Editing a minibinder against a HIRAN domain-containing protein

The target was a HIRAN domain-containing protein from Enterobacterales.

Target sequence: MEYFIDVAGIAHKKQDGTPRSEIVADRLSDDLSGIEVSFRRHGGNKHDRNAVGIYISKSGRSGFDDEMIGFVDRDLAKEISPMLKNGGNILQQKITRVWFPEYSSVARPCVNIRIQTDWTKSDVNRTLKDIAEQRKQDRINRNNEKVIEQKTLYTPLSSTIISFLTKLFKRE

Starting binder sequence: VFVDNPAALSIAELEAYIRYLTPRHDELESALYGDDRDDEDPDYDRHYREYKRVKSNLMDAYYEYERQRRRARRQQ

Backbone model:
């Protein structure tokens, strides 16, 4: 499949003093020859399991190691992150546009990237279906655990809750 | 508040509009994509939807502002 990525999060200014917009200005404002793009899943976060970071690098004496410029947009990351986790590959990646404001003192730069993957729309849809079914099953399992825990707790906790509420009302 | 037709704004109005939108845009980019972001934000979906709307309006304003400034310079 082909994806057109608008890099998200370029405006973020880190507390450690390296804003992503400065990296974009320093590395991408001139000749893009030899600039490489890479993608890394930022896994291990249960609230954003699909986060995909975008990194730039350049080989050679005047090169630099991977520097993060932002993220894949959340909607696209929902397809790209599961693909990367489940054996899909990015075959081609190219910066298609770098935009800097000519006149605005506050506008942020924009970066657009085209990627080509070895997955079809069918591969993506199948994987998303499998993920959705697994999440449904996990919710069912958590609900069953809650029912078991509530049954275990009700005998002693109901007495504790009643005592607490009775004490609260009598004092007030 | 968003402007439906930024092409109807003057250069000065576009600059003010961009300055108006930018603080919320930057706040949302840090909340969603910051290195020190709160990954446990209970409003993540709501922030994402707001971010998409703010960013879209801001990009349209950037385009129009830069376009009008280029025309003004060519006329000098």
């Amino acid at each position: 499949m082909e994806y057109f990525i608008d890099v998200a999060g370029i405006a973020h200014k880190k507390q450690d003093g390296t804003p992503r917009s400065e990296i974009v200005a320093d590395r991408l404002s001139d000749d893009l020859s030899g600039i490489e793009v890479s993608f890394r899943r930022h896994g291990g976060n249960k609230h954003d399991r699909n986060a995909v970071g975008i990194y730039i690098s350049k080989s050679g004496r005047s090169g630099f190691d991977d520097e993060m410029i932002g993220f894949v947009d959340r909607d696209l990351a929902k397809e790209i992150s599961p693909m990367l986790k489940n054996g899909g590959n990015i075959l081609q990646q190219k910066i298609t546009r770098v935009w800097f404001p000519e006149y605005s003192s506050v506008a942020r730069p924009c970066v657009n990237i085209r990627i080509q993957t070895d997955w079809t729309k069918s591969d993506v849809n199948r994987t998303l279906k499998d993920i959705a079914e697994q999440r449904k099953q996990d919710r069912i399992n958590r609900n069953n655990e809650k029912v078991i825990e509530q049954k275990t707790l009700y005998t002693p906790l109901s007495s504790t809750i009643i005592s607490f509420l009775t004490k609260l009302f009598k004092r007030e | 508040v968003f402007v439906d037709n930024p092409a109807a704004l003057s250069i000065a109005e576009l600059e003010a509009y961009i300055r108006y939108l930018t603080p919320r845009h930057d706040e949302l980019e840090s909340a969603l994509y910051g290195d020190d972001r709160d990954d446990e934000d209970p409003d993540y979906d709501r922030h994402y939807r707001e971010y998409k709307r703010v960013k879209s309006n801001l990009m349209d304003a950037y385009y129009e502002y830069e376009r009008q400034r280029r025309r003004a310079r060519r006329q000098q």

Every structure and effect on binding described here came from computation, not experiment.

The first mutant, p.Glu29Ile/p.Gly34Asn/p.Glu40Lys, was predicted to impair binding. In the binder's first helix, Glu29 had hydrogen-bonded to the backbone of target Gly9 and Ala11, whereas isoleucine, lacking polar side-chain atoms, could only rest against Gly9 and His12. In the binder's loop, Asn34 and Lys40 met target His12 and Lys46, respectively. Binder Ser30 also lost its hydrogen bond to His12. The missing bonds probably mattered, although no edit was isolated. The starting sequence remained the working design.

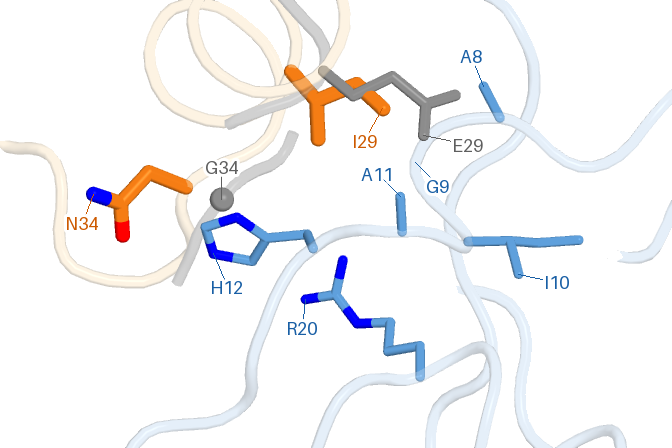
The edits p.Glu29Ile/p.Gly34Asn beside target Gly9, Ala11 and His12, with old side chains in gray, new ones in orange and target residues in blue. Each close-up shows one of several predicted models, with close polar atoms joined by dashes; the text follows the consensus of the predictions, so the two can differ.

Relative to the working design, p.Tyr48His gave an equivalent predicted binder and was not kept. Tyr48, in the second helix, had lain across target Asp73, Arg74 and Asp75, hydrogen-bonding to both aspartates. The smaller histidine retained the Asp73 bond and the Arg74 contact. New links from binder Tyr33 and Arg37 to target Asp73 and Asp48, respectively, may have offset the rest.

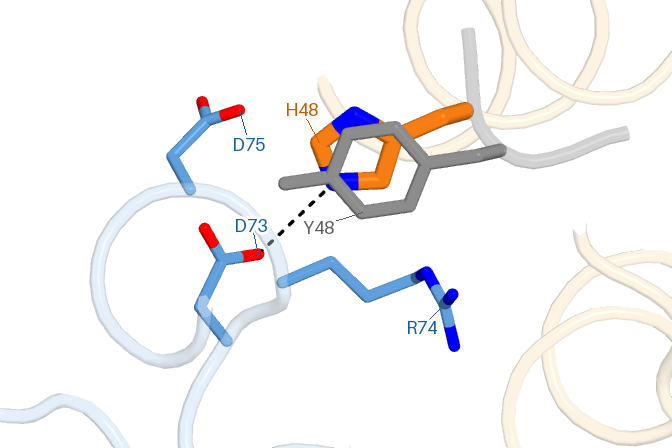
The edit p.Tyr48His beside target Asp73, Arg74 and Asp75.

The p.Arg73Phe mutant was expected to be about as able to bind, and was set aside. Near the end of the second helix, Arg73 had formed a salt bridge with target Glu102 and a hydrogen bond with Tyr103. Phenylalanine only grazed Tyr103, suggesting that these peripheral polar contacts contributed little.

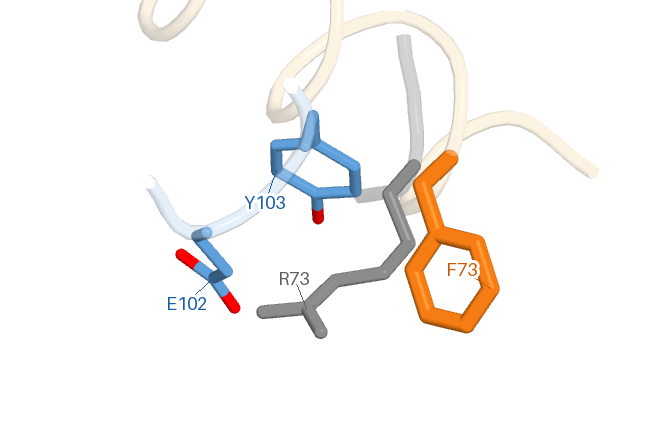
The edit p.Arg73Phe beside target Glu102 and Tyr103.

With p.Tyr33Met/p.Asp35Pro/p.Arg70Ala, predicted binding fell, and the working design stood. Tyr33, in the first helix, had covered target Ala8, Gly9 and Phe71, but methionine reached only Ala8. Loop residue Asp35 had bonded to target His12 through its backbone and paired with Arg20; proline, with neither an amide hydrogen nor a charge, made no lasting contact. Ala70, in the second helix, still touched target Tyr103, so the first two edits were the likelier causes.

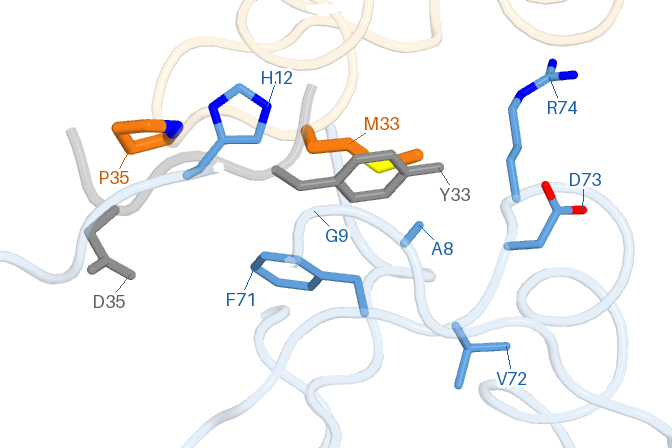
The edits p.Tyr33Met/p.Asp35Pro beside target Ala8, Gly9, His12 and Phe71.

For p.Arg69Trp, the computed verdict was neutral, and the edit was dropped. Both side chains lay against target Tyr103 from the second helix, and the large indole ring apparently offered no advantage over arginine's long chain.

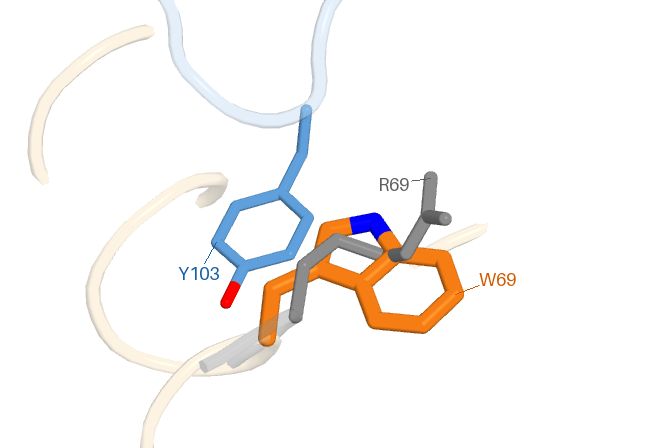
The edit p.Arg69Trp beside target Tyr103.

The predicted effect of p.Asp35Glu/p.Arg37Glu/p.Glu66His was, in a word, neutral, so these edits were also left behind. In the loop, Glu35 gave up the bonds to target His12 and Arg20, while position 37 stayed at the fringe. Glu66, in the second helix, had hydrogen-bonded to the backbone of target Glu102, Tyr103 and Ser104; histidine engaged only Trp99. New contacts from the binder's first helix to target Ala11 and Asp73 may have compensated.

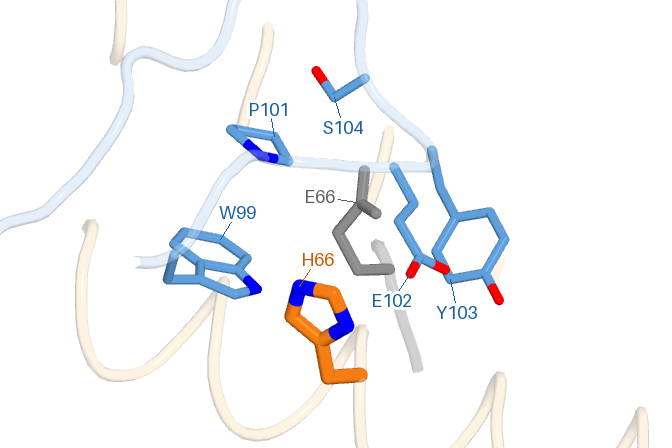
The edit p.Glu66His beside target Trp99 and the loop from Pro101 to Ser104.

The edit p.His25Val merited a look because it weakened predicted binding; it was not kept. His25, in the first helix, had only brushed target Ala11, and valine made no stable contact, so the local change explained little. Elsewhere, binder Ser30, Tyr33 and Tyr62 lost hydrogen bonds to target His12, Arg20 and Arg108, respectively, suggesting an indirect effect on how the binder sat.

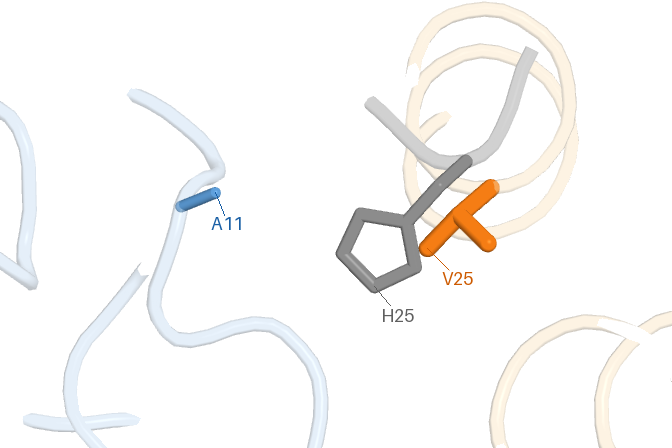
The edit p.His25Val beside target Ala11.

Compared with the working design, p.Asp45Ile was modelled as an equivalent binder and was not adopted. Asp45, in the second helix, had formed a salt bridge with target Arg74, which the uncharged isoleucine scarcely reached. That ion pair seemed dispensable, perhaps because water competes well for surface charges.

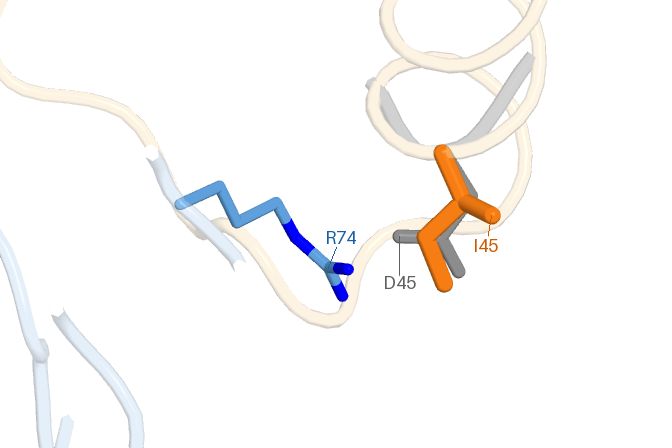
The edit p.Asp45Ile beside target Arg74.

The p.Arg73Asn mutant was predicted to bind about as well, and the working design was unchanged. Asparagine rested on target Tyr103 but reproduced neither arginine's hydrogen bond to it nor the salt bridge with Glu102. As with phenylalanine, the end of this helix appeared not to need a positive charge.

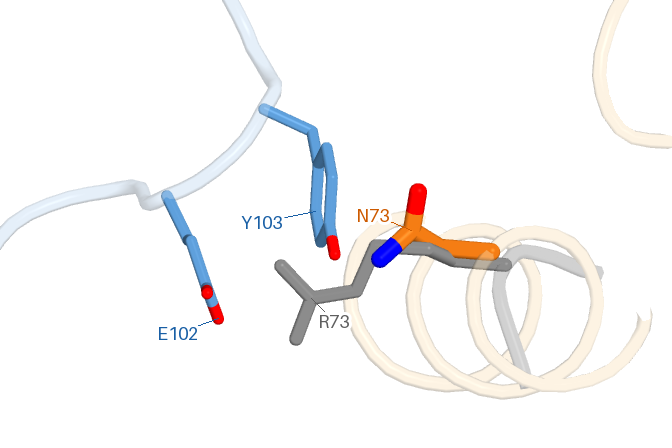
The edit p.Arg73Asn beside target Glu102 and Tyr103.

With p.Lys52Arg/p.Met59Phe/p.Glu66Tyr, all in the second helix, computed binding went down, and the mutant was discarded. Arg52 preserved the salt bridges to target Asp73 and Asp75, and Phe59 still met target Cys110. Tyr66 kept only one of glutamate's three bonds to the target backbone, that to Glu102. Because the His66 mutant had lost all three without penalty, this was an incomplete explanation; the added bulk of the three residues may have contributed.

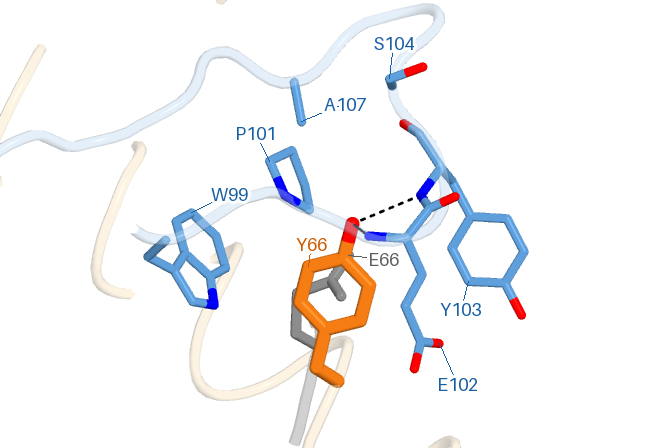
The edit p.Glu66Tyr beside target Trp99, Pro101, Glu102, Tyr103 and Ser104.

For p.Glu29Asp/p.Tyr48His/p.Tyr62Leu, the computed verdict was a gain, and this mutant became the working design. Asp29 hydrogen-bonded to the backbone of target Ile10 as well as Gly9 and Ala11, so the shorter acid plausibly fitted this loop's amide groups more closely. His48 behaved as before. In the second helix, Leu62 kept tyrosine's contacts with target Trp99 and Ala107 without its bond to the Arg108 backbone. Binder Met59 now also reached Trp99, and binder Tyr33 bonded to target Asp73. Since p.Tyr48His alone had been neutral, the other edits were implicated, but their shares could not be separated.

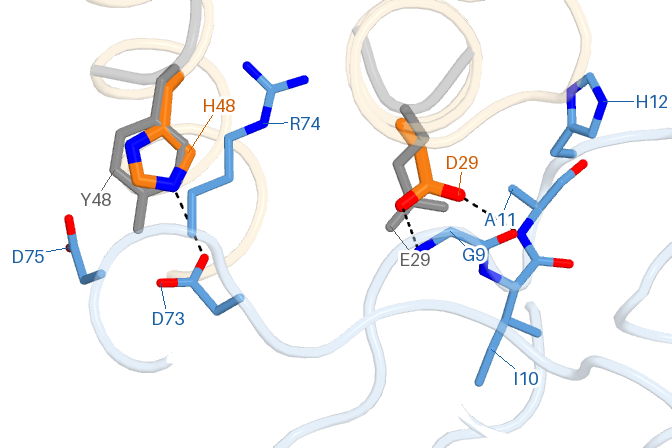
The edits p.Glu29Asp/p.Tyr48His beside target Gly9 to His12 and Asp73 to Asp75.

The predicted effect of p.Leu32Val/p.Glu40Ser/p.Arg69Ile could be summed up as neutral, and the mutant was not kept. Position 32, in the first helix, stayed clear of the target. Ser40 lost glutamate's faint contacts with target Lys46 and His47, while Ile69 still leaned on target Tyr103. Binder Asp29 exchanged its bond to the target backbone at Ile10 for one at His12, one of several shifts that may have cancelled out.

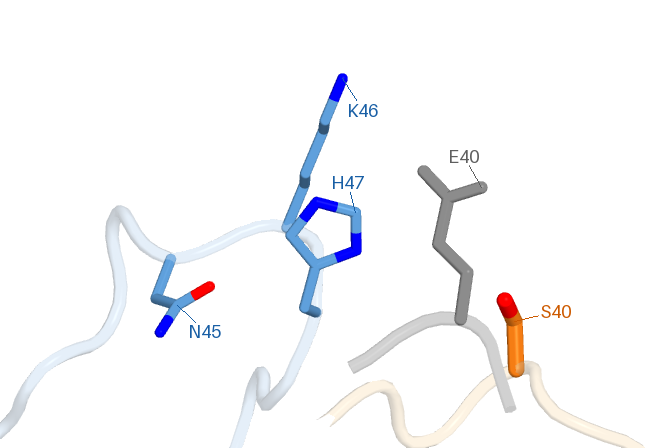
The edit p.Glu40Ser beside target Asn45, Lys46 and His47.

The mutant p.Leu32Val/p.Tyr33Lys/p.Arg69Val deserved attention because it greatly impaired predicted binding; it too was discarded. It could not be placed reliably on the target, so its contacts were unknown. Val32 had just been tolerated, and position 69 had accepted tryptophan and isoleucine, so suspicion fell on Lys33. A flexible, charged chain would poorly replace a ring that had covered target Ala8, Gly9 and Phe71 and hydrogen-bonded to Asp73 and the Arg74 backbone.

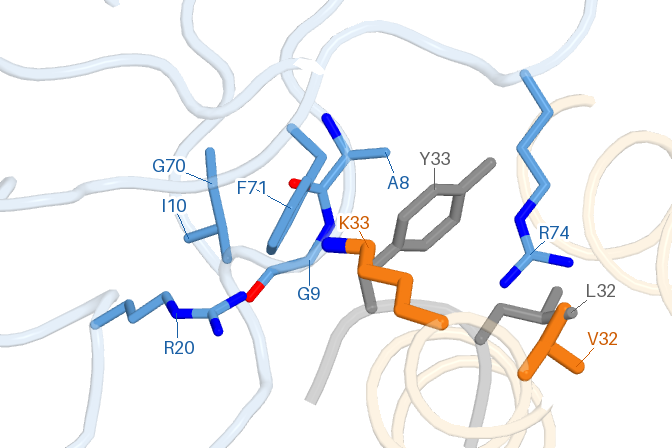
The edits p.Leu32Val/p.Tyr33Lys, laid onto the working design's pose, beside target Ala8, Gly9, Phe71 and Arg74.

Relative to the working design, p.Thr22Ile made a poorer predicted binder and was dropped. Both side chains touched target Val106 from the first helix. Further along, binder Asp26 lost contact with target Ala11, and Asp29 lost its bond to target Ile10. The larger residue may have nudged the helix, although the preceding Ile69 mutant had absorbed the same losses, leaving the cause uncertain.

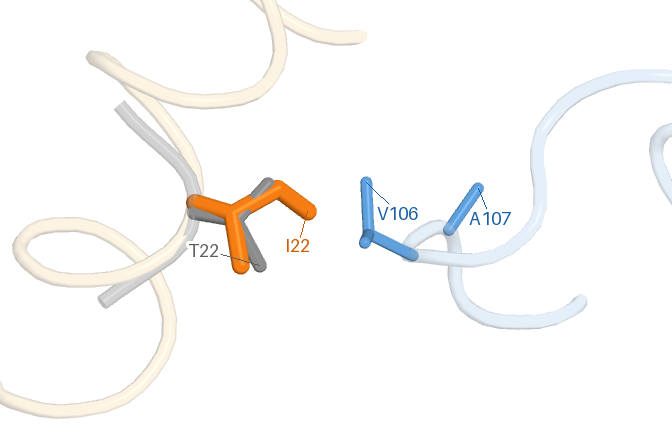
The edit p.Thr22Ile beside target Val106 and Ala107.

The p.Met59Tyr mutant was expected to bind about equally well and was not carried forward. Tyrosine kept methionine's contacts with target Trp99 and Cys110 and added hydrogen bonds to the backbone of Arg108 and Pro109. However, binder Arg19 and Asp35 lost bonds to target Ser105 and His12, respectively, which may have balanced the additions.

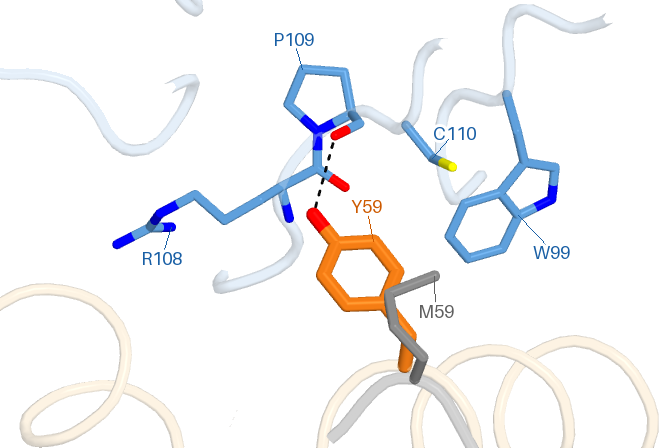
The edit p.Met59Tyr beside target Trp99, Arg108, Pro109 and Cys110.

With p.Glu40Ser alone, predicted binding rose, and the edit was kept. Glutamate had only skimmed target Lys46 and His47, whereas serine hydrogen-bonded to His47. A small hydroxyl side chain apparently suited this meeting of loops. The benefit seemed to depend on context, since Ser40 had made no such bond, and brought no gain, alongside Val32 and Ile69.

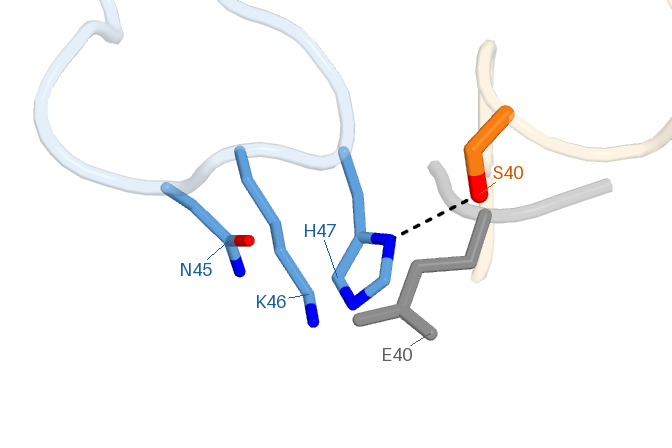
The edit p.Glu40Ser beside target Asn45, Lys46 and His47.

This mutant, carrying p.Glu29Asp/p.Glu40Ser/p.Tyr48His/p.Tyr62Leu, was the best design overall. Its interface was modelled with confidence, and it was predicted to bind far better than the start.

Final binder sequence: VFVDNPAALSIAELEAYIRYLTPRHDELDSALYGDDRDDSDPDYDRHHREYKRVKSNLMDALYEYERQRRRARRQQ

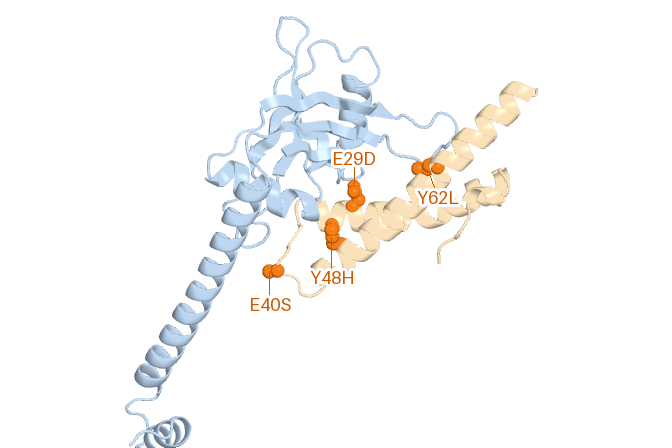
The final complex, with the target in pale blue, the binder in pale orange and side chains differing from the start as orange spheres.

The predictions favored a binder that met the target's Gly9 to His12 loop with short polar side chains, Asp29 and Ser30, and laid the ring of Tyr33 over target Ala8, Gly9 and Phe71. They also favored a small hydrogen-bonding residue at binder position 40, facing target His47. In the second helix, the best model placed His48 and the positive Lys52 by target Asp73, hydrophobic Met59 and Leu62 against target Trp99, and Glu66 against the backbone of target Glu102 to Ser104. Binder positions 45, 69 and 73 tolerated quite different side chains.

The predictions disfavored isoleucine at binder position 22 and valine at 25. Mutants that put a hydrophobic residue at 29, removed the ring at 33, introduced proline at 35, or enlarged 52, 59 and 66 together also fared worse, although those edits were tested only in combination.